Biochemist: How does a small helical protein cover a site that mixes greasy helix and strand surfaces with a polar, lysine-bearing loop? The target is YbeD from Piscirickettsia, and the minibinder has 93 residues.

Target sequence: MKTDNFKELLEENYTWPAEYPFKFIVPKDQIDLVLALFPEQMVKQTPSKKGNYISISCKKWVQSSEAVLALYEQAAQIQGLISL

Starting binder: SEIERKRAKARRLMDRMVRRKRRIRRFLLAALAGRSAPIDPEDIAEQEDMARMEADELIHAFMAAIALQRKVERWYRQGDYDRVIEVLALFFQ

Co-folded model of the target and the binder:
């Protein structure tokens, strides 16, 4: 998805600050890097049946659409991570 | 064979993913237009859930479905059916 179009949709559909629902699927050996994006947050973790992947859900208070995009850009640096 | 069974299961999950992506788009476009989307007779509970979602939630779900579809299609073409199955089962959970 193009970043410009997504930012416009965020700004049209959220009033900031807001609680944004981040969701990822990540290989299990990368989980600590994902958790570092959500320090002291309540993070729901659901492992796959075989345990090779973990689903991460966190509703995080964010101050702006730029903060959402910045977190997505940080998450994209994690090898094998899928943004949901 | 085991490989053929995994390929078929992966394809079924991918087809379910495509249907879900198309539904999310339909409900998103309706929400952005200030309208209700018609509910198909298949998967009524899923569509009722989507009808209750705000536009921001539908946008998020649609982006996720697009990104995931592209990755699982790549793995499927590579013959990595185990990964397709494991990731999609987790996504639908």
């Amino acid at each position: 998805m193009k970043t410009d179009n997504f930012k416009e949709l965020l700004e049209e559909n959220y009033t900031w600050p807001a609680e944004y629902p981040f969701k990822f699927i990540v290989p299990k050996d990368q989980i600590d890097l994902v958790l570092a994006l959500f320090p002291e947050q309540m993070v729901k973790q659901t492992p796959s049946k075989k345990g090779n992947y973990i689903s991460i859900s966190c509703k995080k208070w964010v101050q702006s659409s730029e903060a959402v995009l910045a977190l997505y850009e940080q998450a994209a640096q994690i090898q094998g991570l899928i943004s949901l | 064979s085991e490989i053929e069974r995994k390929r078929a299961k992966a394809r079924r999950l991918m087809d379910r993913m495509v249907r879900r992506k198309r539904r999310i788009r339909r409900f998103l476009l309706a929400a952005l237009a200030g309208r209700s989307a018609p509910i198909d007779p298949e998967d009524i509970a899923e569509q009722e859930d989507m009808a209750r979602m705000e536009a921001d939630e539908l946008i998020h779900a649609f982006m996720a479905a697009i990104a995931l579809q592209r990755k699982v299609e790549r793995w499927y073409r590579q013959g990595d059916y185990d990964r397709v199955i494991e990731v999609l089962a987790l996504f639908f959970q």

Structural biologist: Every structure and binding effect here is a computed estimate, untested by experiment. Initially, binder helix 3 lies against target residues including L9, Y14, I82 and L84, while helix 4 covers the target's Y53 and its loop from S48 to N52. Each step is compared with the baseline, the best design so far.

Biochemist: Hypothetically, would E86D make this binder worse or better?

Structural biologist: Far worse, by prediction. E86, on binder helix 4, hydrogen-bonds to target S48 and N52 and to the backbone of G51 and N52. With aspartate, no reliable binding arrangement emerges. The charge is the same, so the likely problem is reach: the side chain is one carbon shorter.

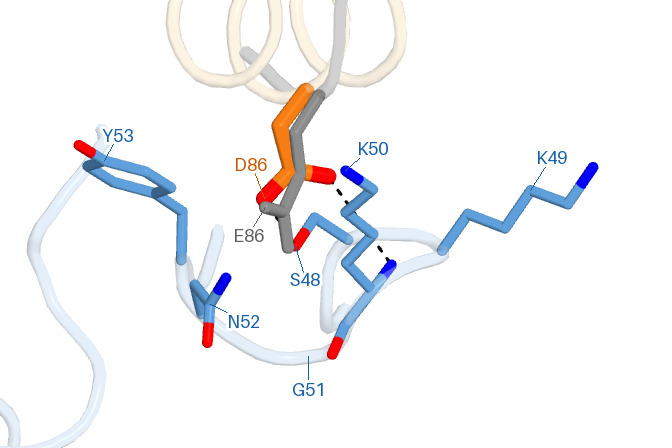
E86D, with the old side chain gray, the new one orange, and target residues S48 through Y53 blue. Only one of the repeated predictions is pictured each time, with dashes for its possible hydrogen bonds; the text counts only contacts that most of the models share.

Biochemist: True or false: K71F weakens binding.

Structural biologist: False; predicted binding barely shifts. Either side chain rests against target I82 from helix 3. Several contacts change elsewhere, including loss of the salt bridge from binder D82 to target K50, with little net effect. K71 stays.

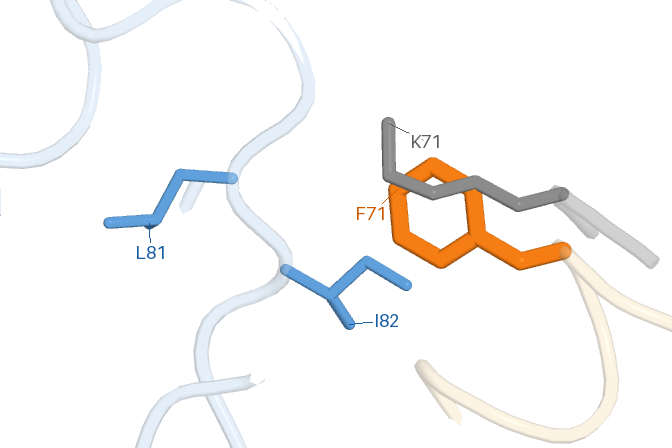
K71F beside target L81 and I82.

Biochemist: Is the L68E version a better binder than the baseline?

Structural biologist: No, it is predicted to be far poorer. L68, on helix 3, packs against target I82, and the glutamate variant cannot be placed on the target with confidence. A carboxylate there would presumably give up water without gaining a polar partner.

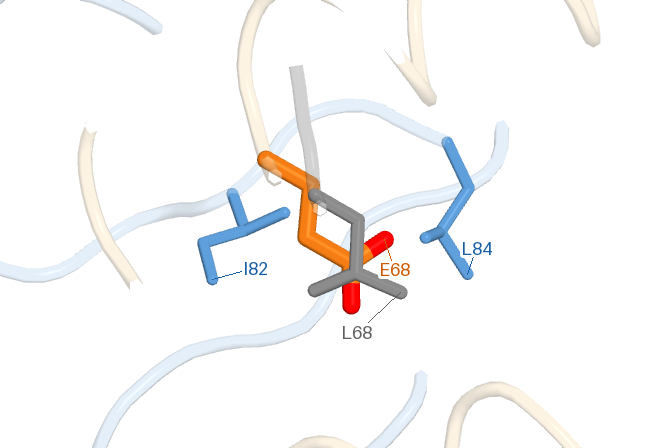
L68E with target I82 and L84.

Biochemist: If V87W were made, would you call the result stronger or weaker?

Structural biologist: Much weaker, in the model. V87, on helix 4, sits against target Y53, whereas tryptophan leaves the complex uncertain. Both are hydrophobic, so the large indole probably lacks room.

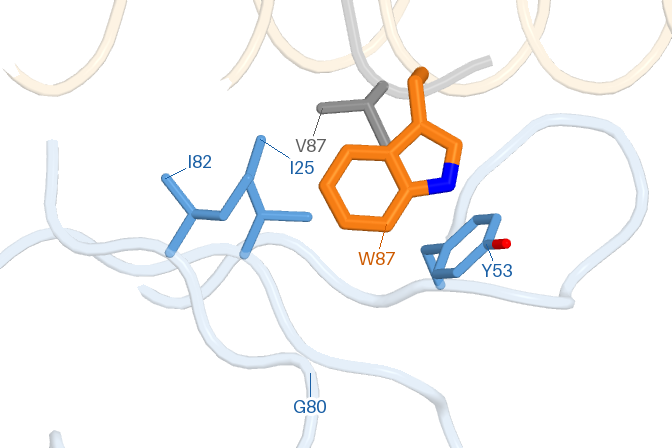
V87W among target I25, Y53, G80 and I82.

Biochemist: How does binding shift, if at all, with I59Y?

Structural biologist: Predicted binding shifts sharply upward. I59, on helix 3, touches only target L9. Tyrosine keeps that contact, adds target M1 and F6, and hydrogen-bonds to the backbone of M1 and K2. Nearby, binder D56 gains contacts with target L9 and L10 and a hydrogen bond to N13, although binder R83 loses its bond to target Y53. A ring with a polar tip seems to suit this mixture of greasy side chains and available backbone. I59Y enters the baseline.

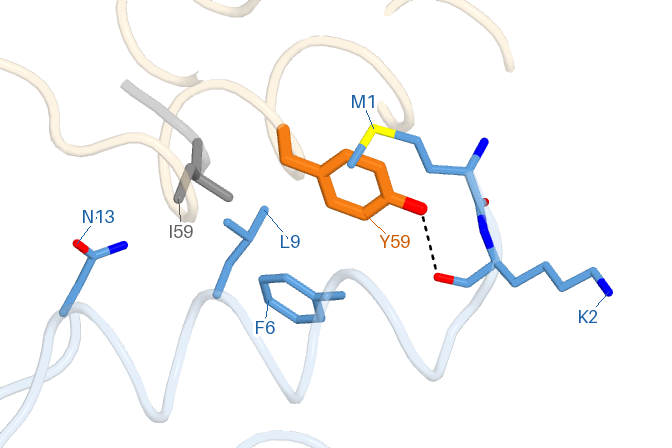
I59Y with target M1, K2, F6, L9 and N13.

Biochemist: Would L68K make binding worse or better?

Structural biologist: Far worse, as computed. In place of leucine's contact with target I82, there is no dependable docked structure. Both charges now fare badly here, suggesting that the position needs a nonpolar side chain.

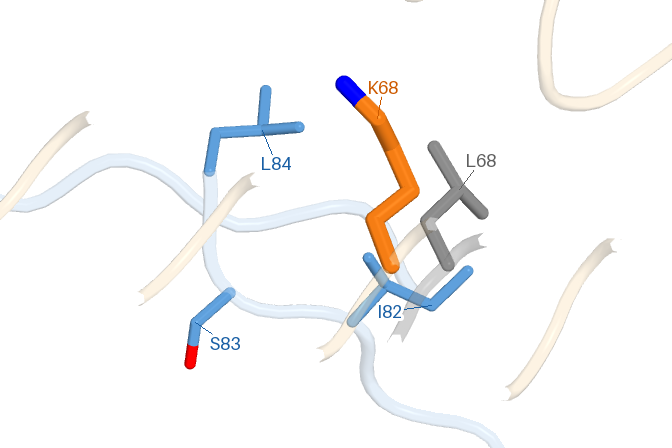
L68K beside target I82, S83 and L84.

Biochemist: True or false: Q93H makes a weaker binder.

Structural biologist: False; modelled binding hardly moves. Q93, at the binder's C-terminus, only grazes target T46. Histidine packs against it, but a contact from a presumably mobile chain end may be worth little. The mutation is not kept.

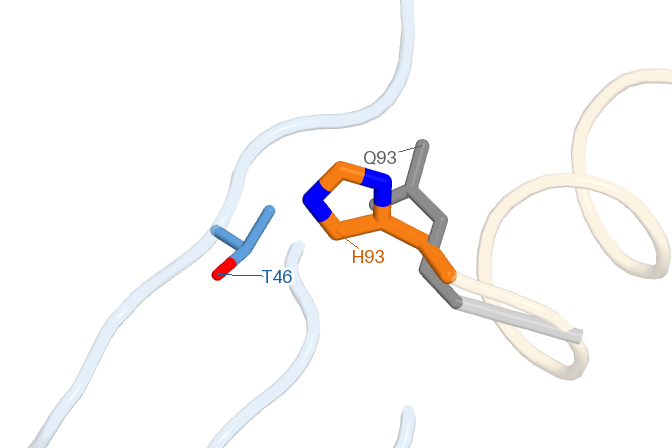
Q93H next to target T46.

Biochemist: Does the L28D version bind better than the baseline?

Structural biologist: No, it is expected to bind far more poorly. L28, on helix 1, touches target M1 in the baseline, while aspartate makes no lasting target contact. Binder Y59 also loses its packing against M1, and binder D56 loses its contact with target L10 and its hydrogen bond to N13. The leucine may help organize a hydrophobic cluster around the target's N-terminus.

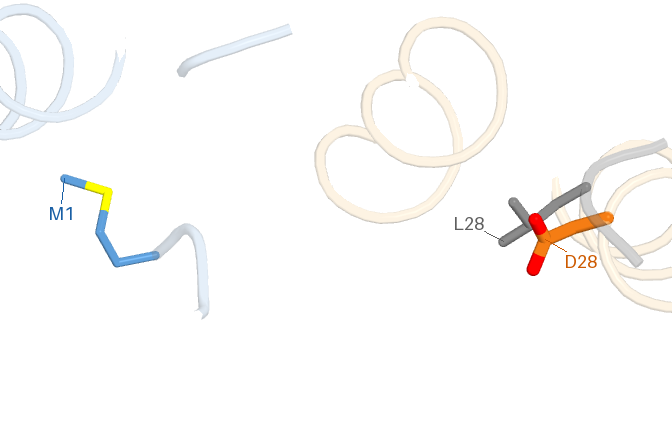
L28D with target M1.

Biochemist: With E54N, would you call the binder stronger or weaker?

Structural biologist: Stronger, by prediction. This binder loop residue lies against target N13 before and after. Elsewhere, binder D56 loses its hold on N13, and binder H60 its hydrogen bond to target Y72, so the contacts don't explain the gain. Removing a negative charge from an acidic stretch of the binder may help. E54N is carried forward.

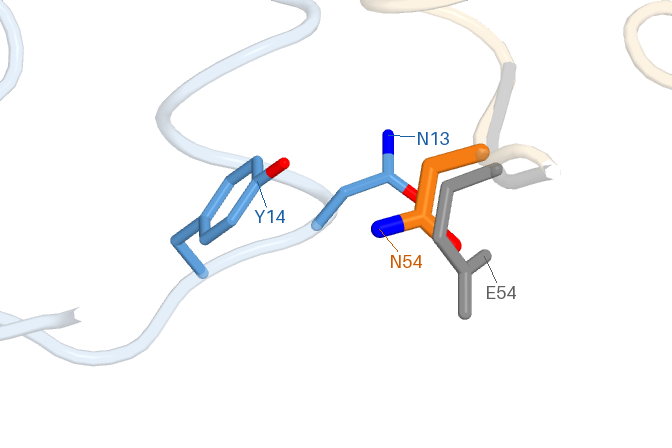
E54N beside target N13 and Y14.

Biochemist: Which way, if any, does A64L move binding?

Structural biologist: Steeply downward, in the prediction. A64, on helix 3, meets target L84. Leucine touches target S83 as well, and some contacts appear elsewhere, but binder H60 loses its hydrogen bond to the L84 backbone while regaining the one to target Y72. The extra bulk plausibly pushes the helix off the strand, so additional contacts need not mean a better fit.

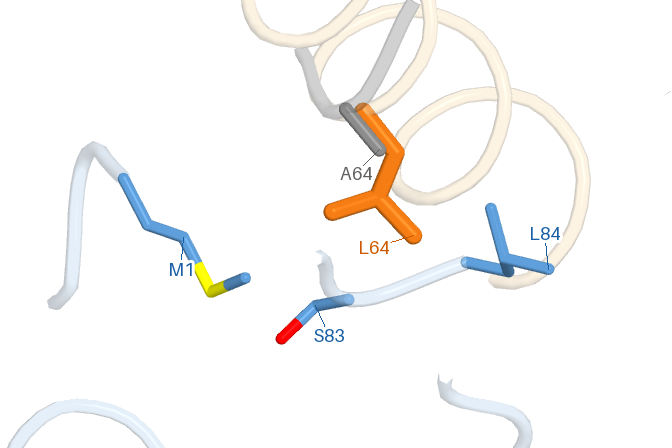
A64L with target M1, S83 and L84.

Biochemist: Hypothetically, is binding worse or better with N54H?

Structural biologist: Neither, according to the model. Histidine lies against target N13 just as asparagine does. That fits the idea that losing glutamate's charge matters more than the replacement's shape. N54 remains.

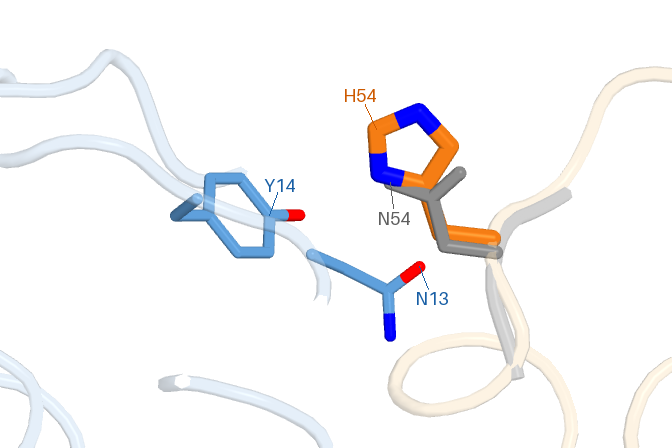
N54H near target N13 and Y14.

Biochemist: True or false: D56A weakens the binder.

Structural biologist: False, it is predicted to bind more strongly. D56, on helix 3, sits among target F6, L9, L10 and Y14, largely nonpolar company for a carboxylate. Alanine touches just L9 and L10, while binder N54 and E57 both gain hydrogen bonds to target Y14. A methyl group probably suits the leucines and leaves room for those neighbors to reach the tyrosine. D56A joins the baseline.

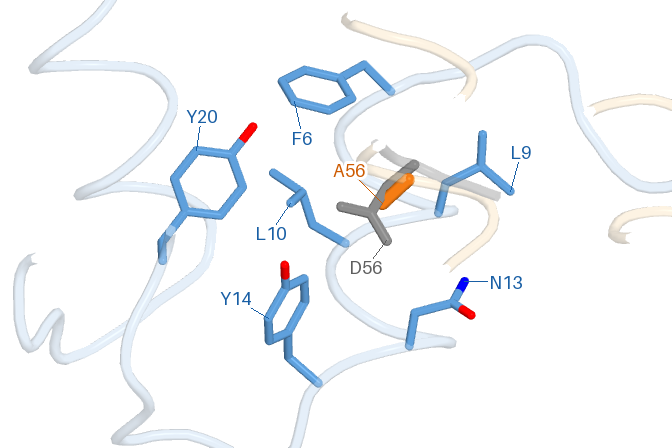
D56A among target F6, L9, L10, N13, Y14 and Y20.

Biochemist: Is A56L an improvement on that baseline?

Structural biologist: No, its computed binding is far poorer. Leucine keeps target L9 and L10 and extends to F6, N13 and Y14, but binder N54 loses its contacts with N13 and Y14, including the hydrogen bond. Since alanine outperforms both aspartate and leucine, small size appears to matter here.

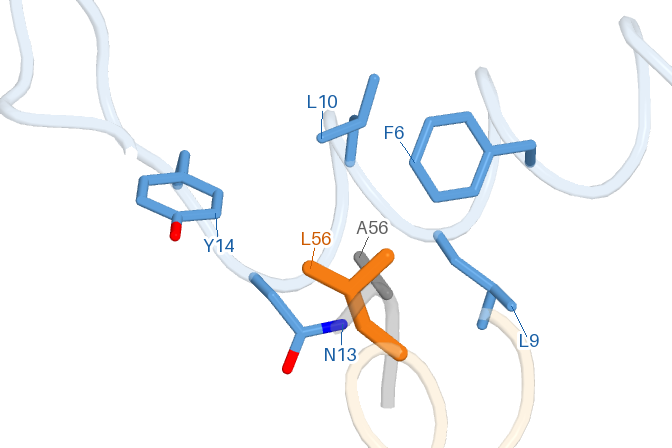
A56L with target F6, L9, L10, N13 and Y14.

Biochemist: Would L32V give a stronger or weaker binder?

Structural biologist: Neither; predicted binding is comparable. L32, on helix 1, only brushes target M1 and L9, and valine has no persistent target contact. There seems to be little to lose, and the baseline keeps leucine.

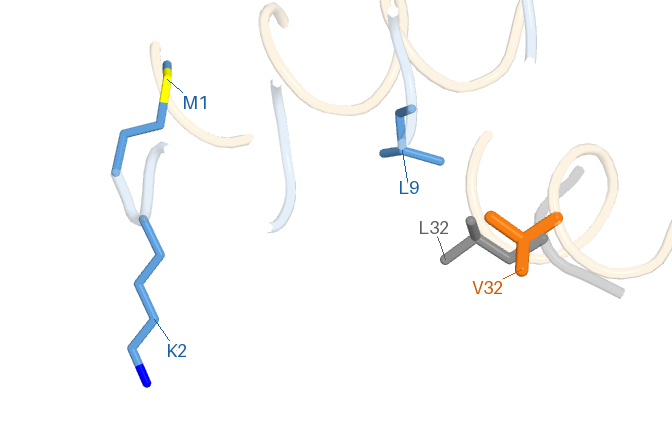
L32V with target M1, K2 and L9.

Biochemist: How does binding respond, if at all, to A33K?

Structural biologist: It doesn't shift appreciably in the model. Neither alanine nor lysine at this helix 1 position steadily engages the target, so the added charge probably stays in water. A33 is retained.

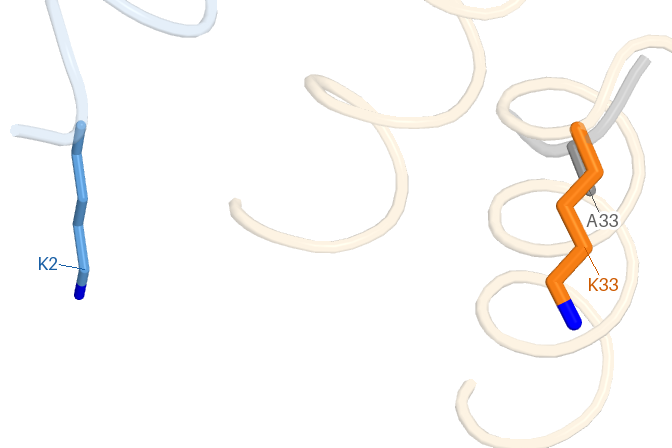
A33K with target K2.

Biochemist: Would A33W, at the same position, be worse or better?

Structural biologist: Neither, by prediction. Even tryptophan finds no stable partner on the target. Binder E86 loses its hydrogen bond to the backbone of target G51, without evident cost. Position 33 appears to lie outside the working interface, and alanine stays.

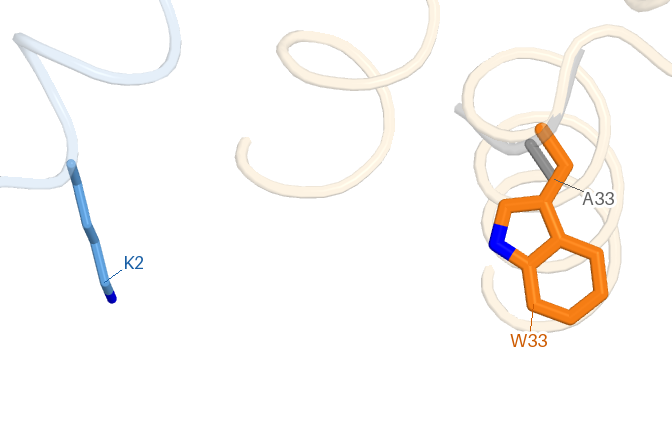
A33W with target K2.

Biochemist: True or false: H60W makes binding weaker.

Structural biologist: False; expected binding is about the same. H60, on helix 3, packs against target F6 and Y72 and hydrogen-bonds to the backbone of L84. Tryptophan preserves all this, adding contact with target S83 and a hydrogen bond to Y72. Both rings carry an NH donor, which may explain why they serve equally well. H60 is kept.

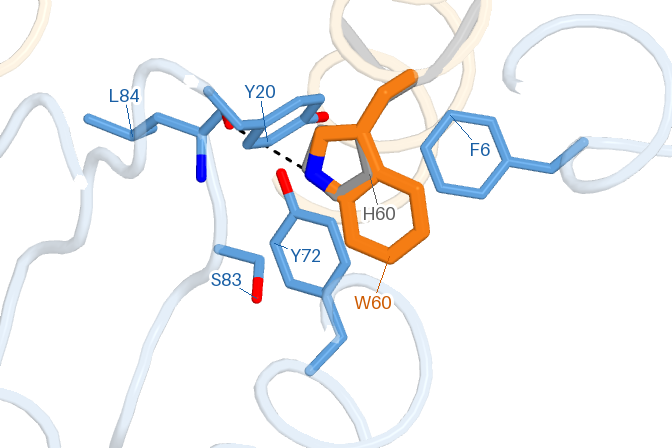
H60W among target F6, Y20, Y72, S83 and L84.

Biochemist: Which design comes out best overall?

Structural biologist: The E54N/D56A/I59Y variant, which is predicted to bind far better than the start and has a confidently modelled interface.

Its sequence: SEIERKRAKARRLMDRMVRRKRRIRRFLLAALAGRSAPIDPEDIAEQEDMARMNAAELYHAFMAAIALQRKVERWYRQGDYDRVIEVLALFFQ

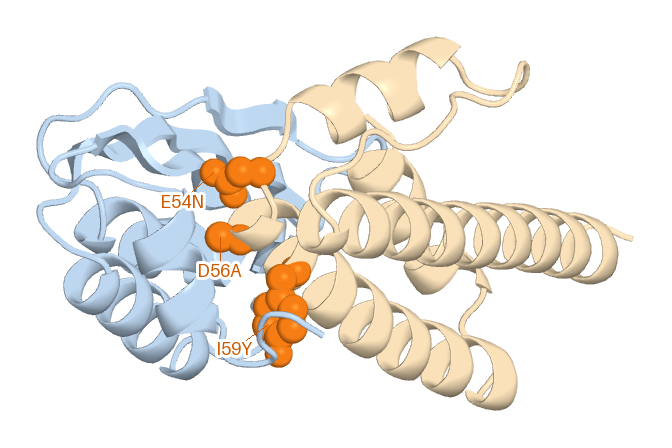
The whole final complex, with the target pale blue, the binder pale orange, and the E54N/D56A/I59Y side chains as orange spheres.

Biochemist: What does this target want from a binder?

Structural biologist: On binder helix 3, the predictions favor tyrosine at 59 against target F6 and L9, a hydrogen-bonding ring at 60 for the target's L84 backbone, and nonpolar leucine at 68 against target I82. They favor alanine at 56 and 64, where larger residues seem to disturb their neighbors' hydrogen bonds. In the preceding loop, they prefer a neutral polar residue at 54, beside target N13 and Y14.

On helix 4, they favor glutamate at 86, long enough to reach the target's polar loop, and compact valine at 87 against target Y53. Binder L90 also packs broadly across the target's strands, though no step tests it. On helix 1, leucine at 28 appears to support the packing around target M1.

The changes to avoid, on these predictions, are charge at binder position 68, aspartate at 28, a shorter acid at 86, and bulk at 56, 64 or 87. The substitutions tried at 32, 33, 71 and 93 make little predicted difference.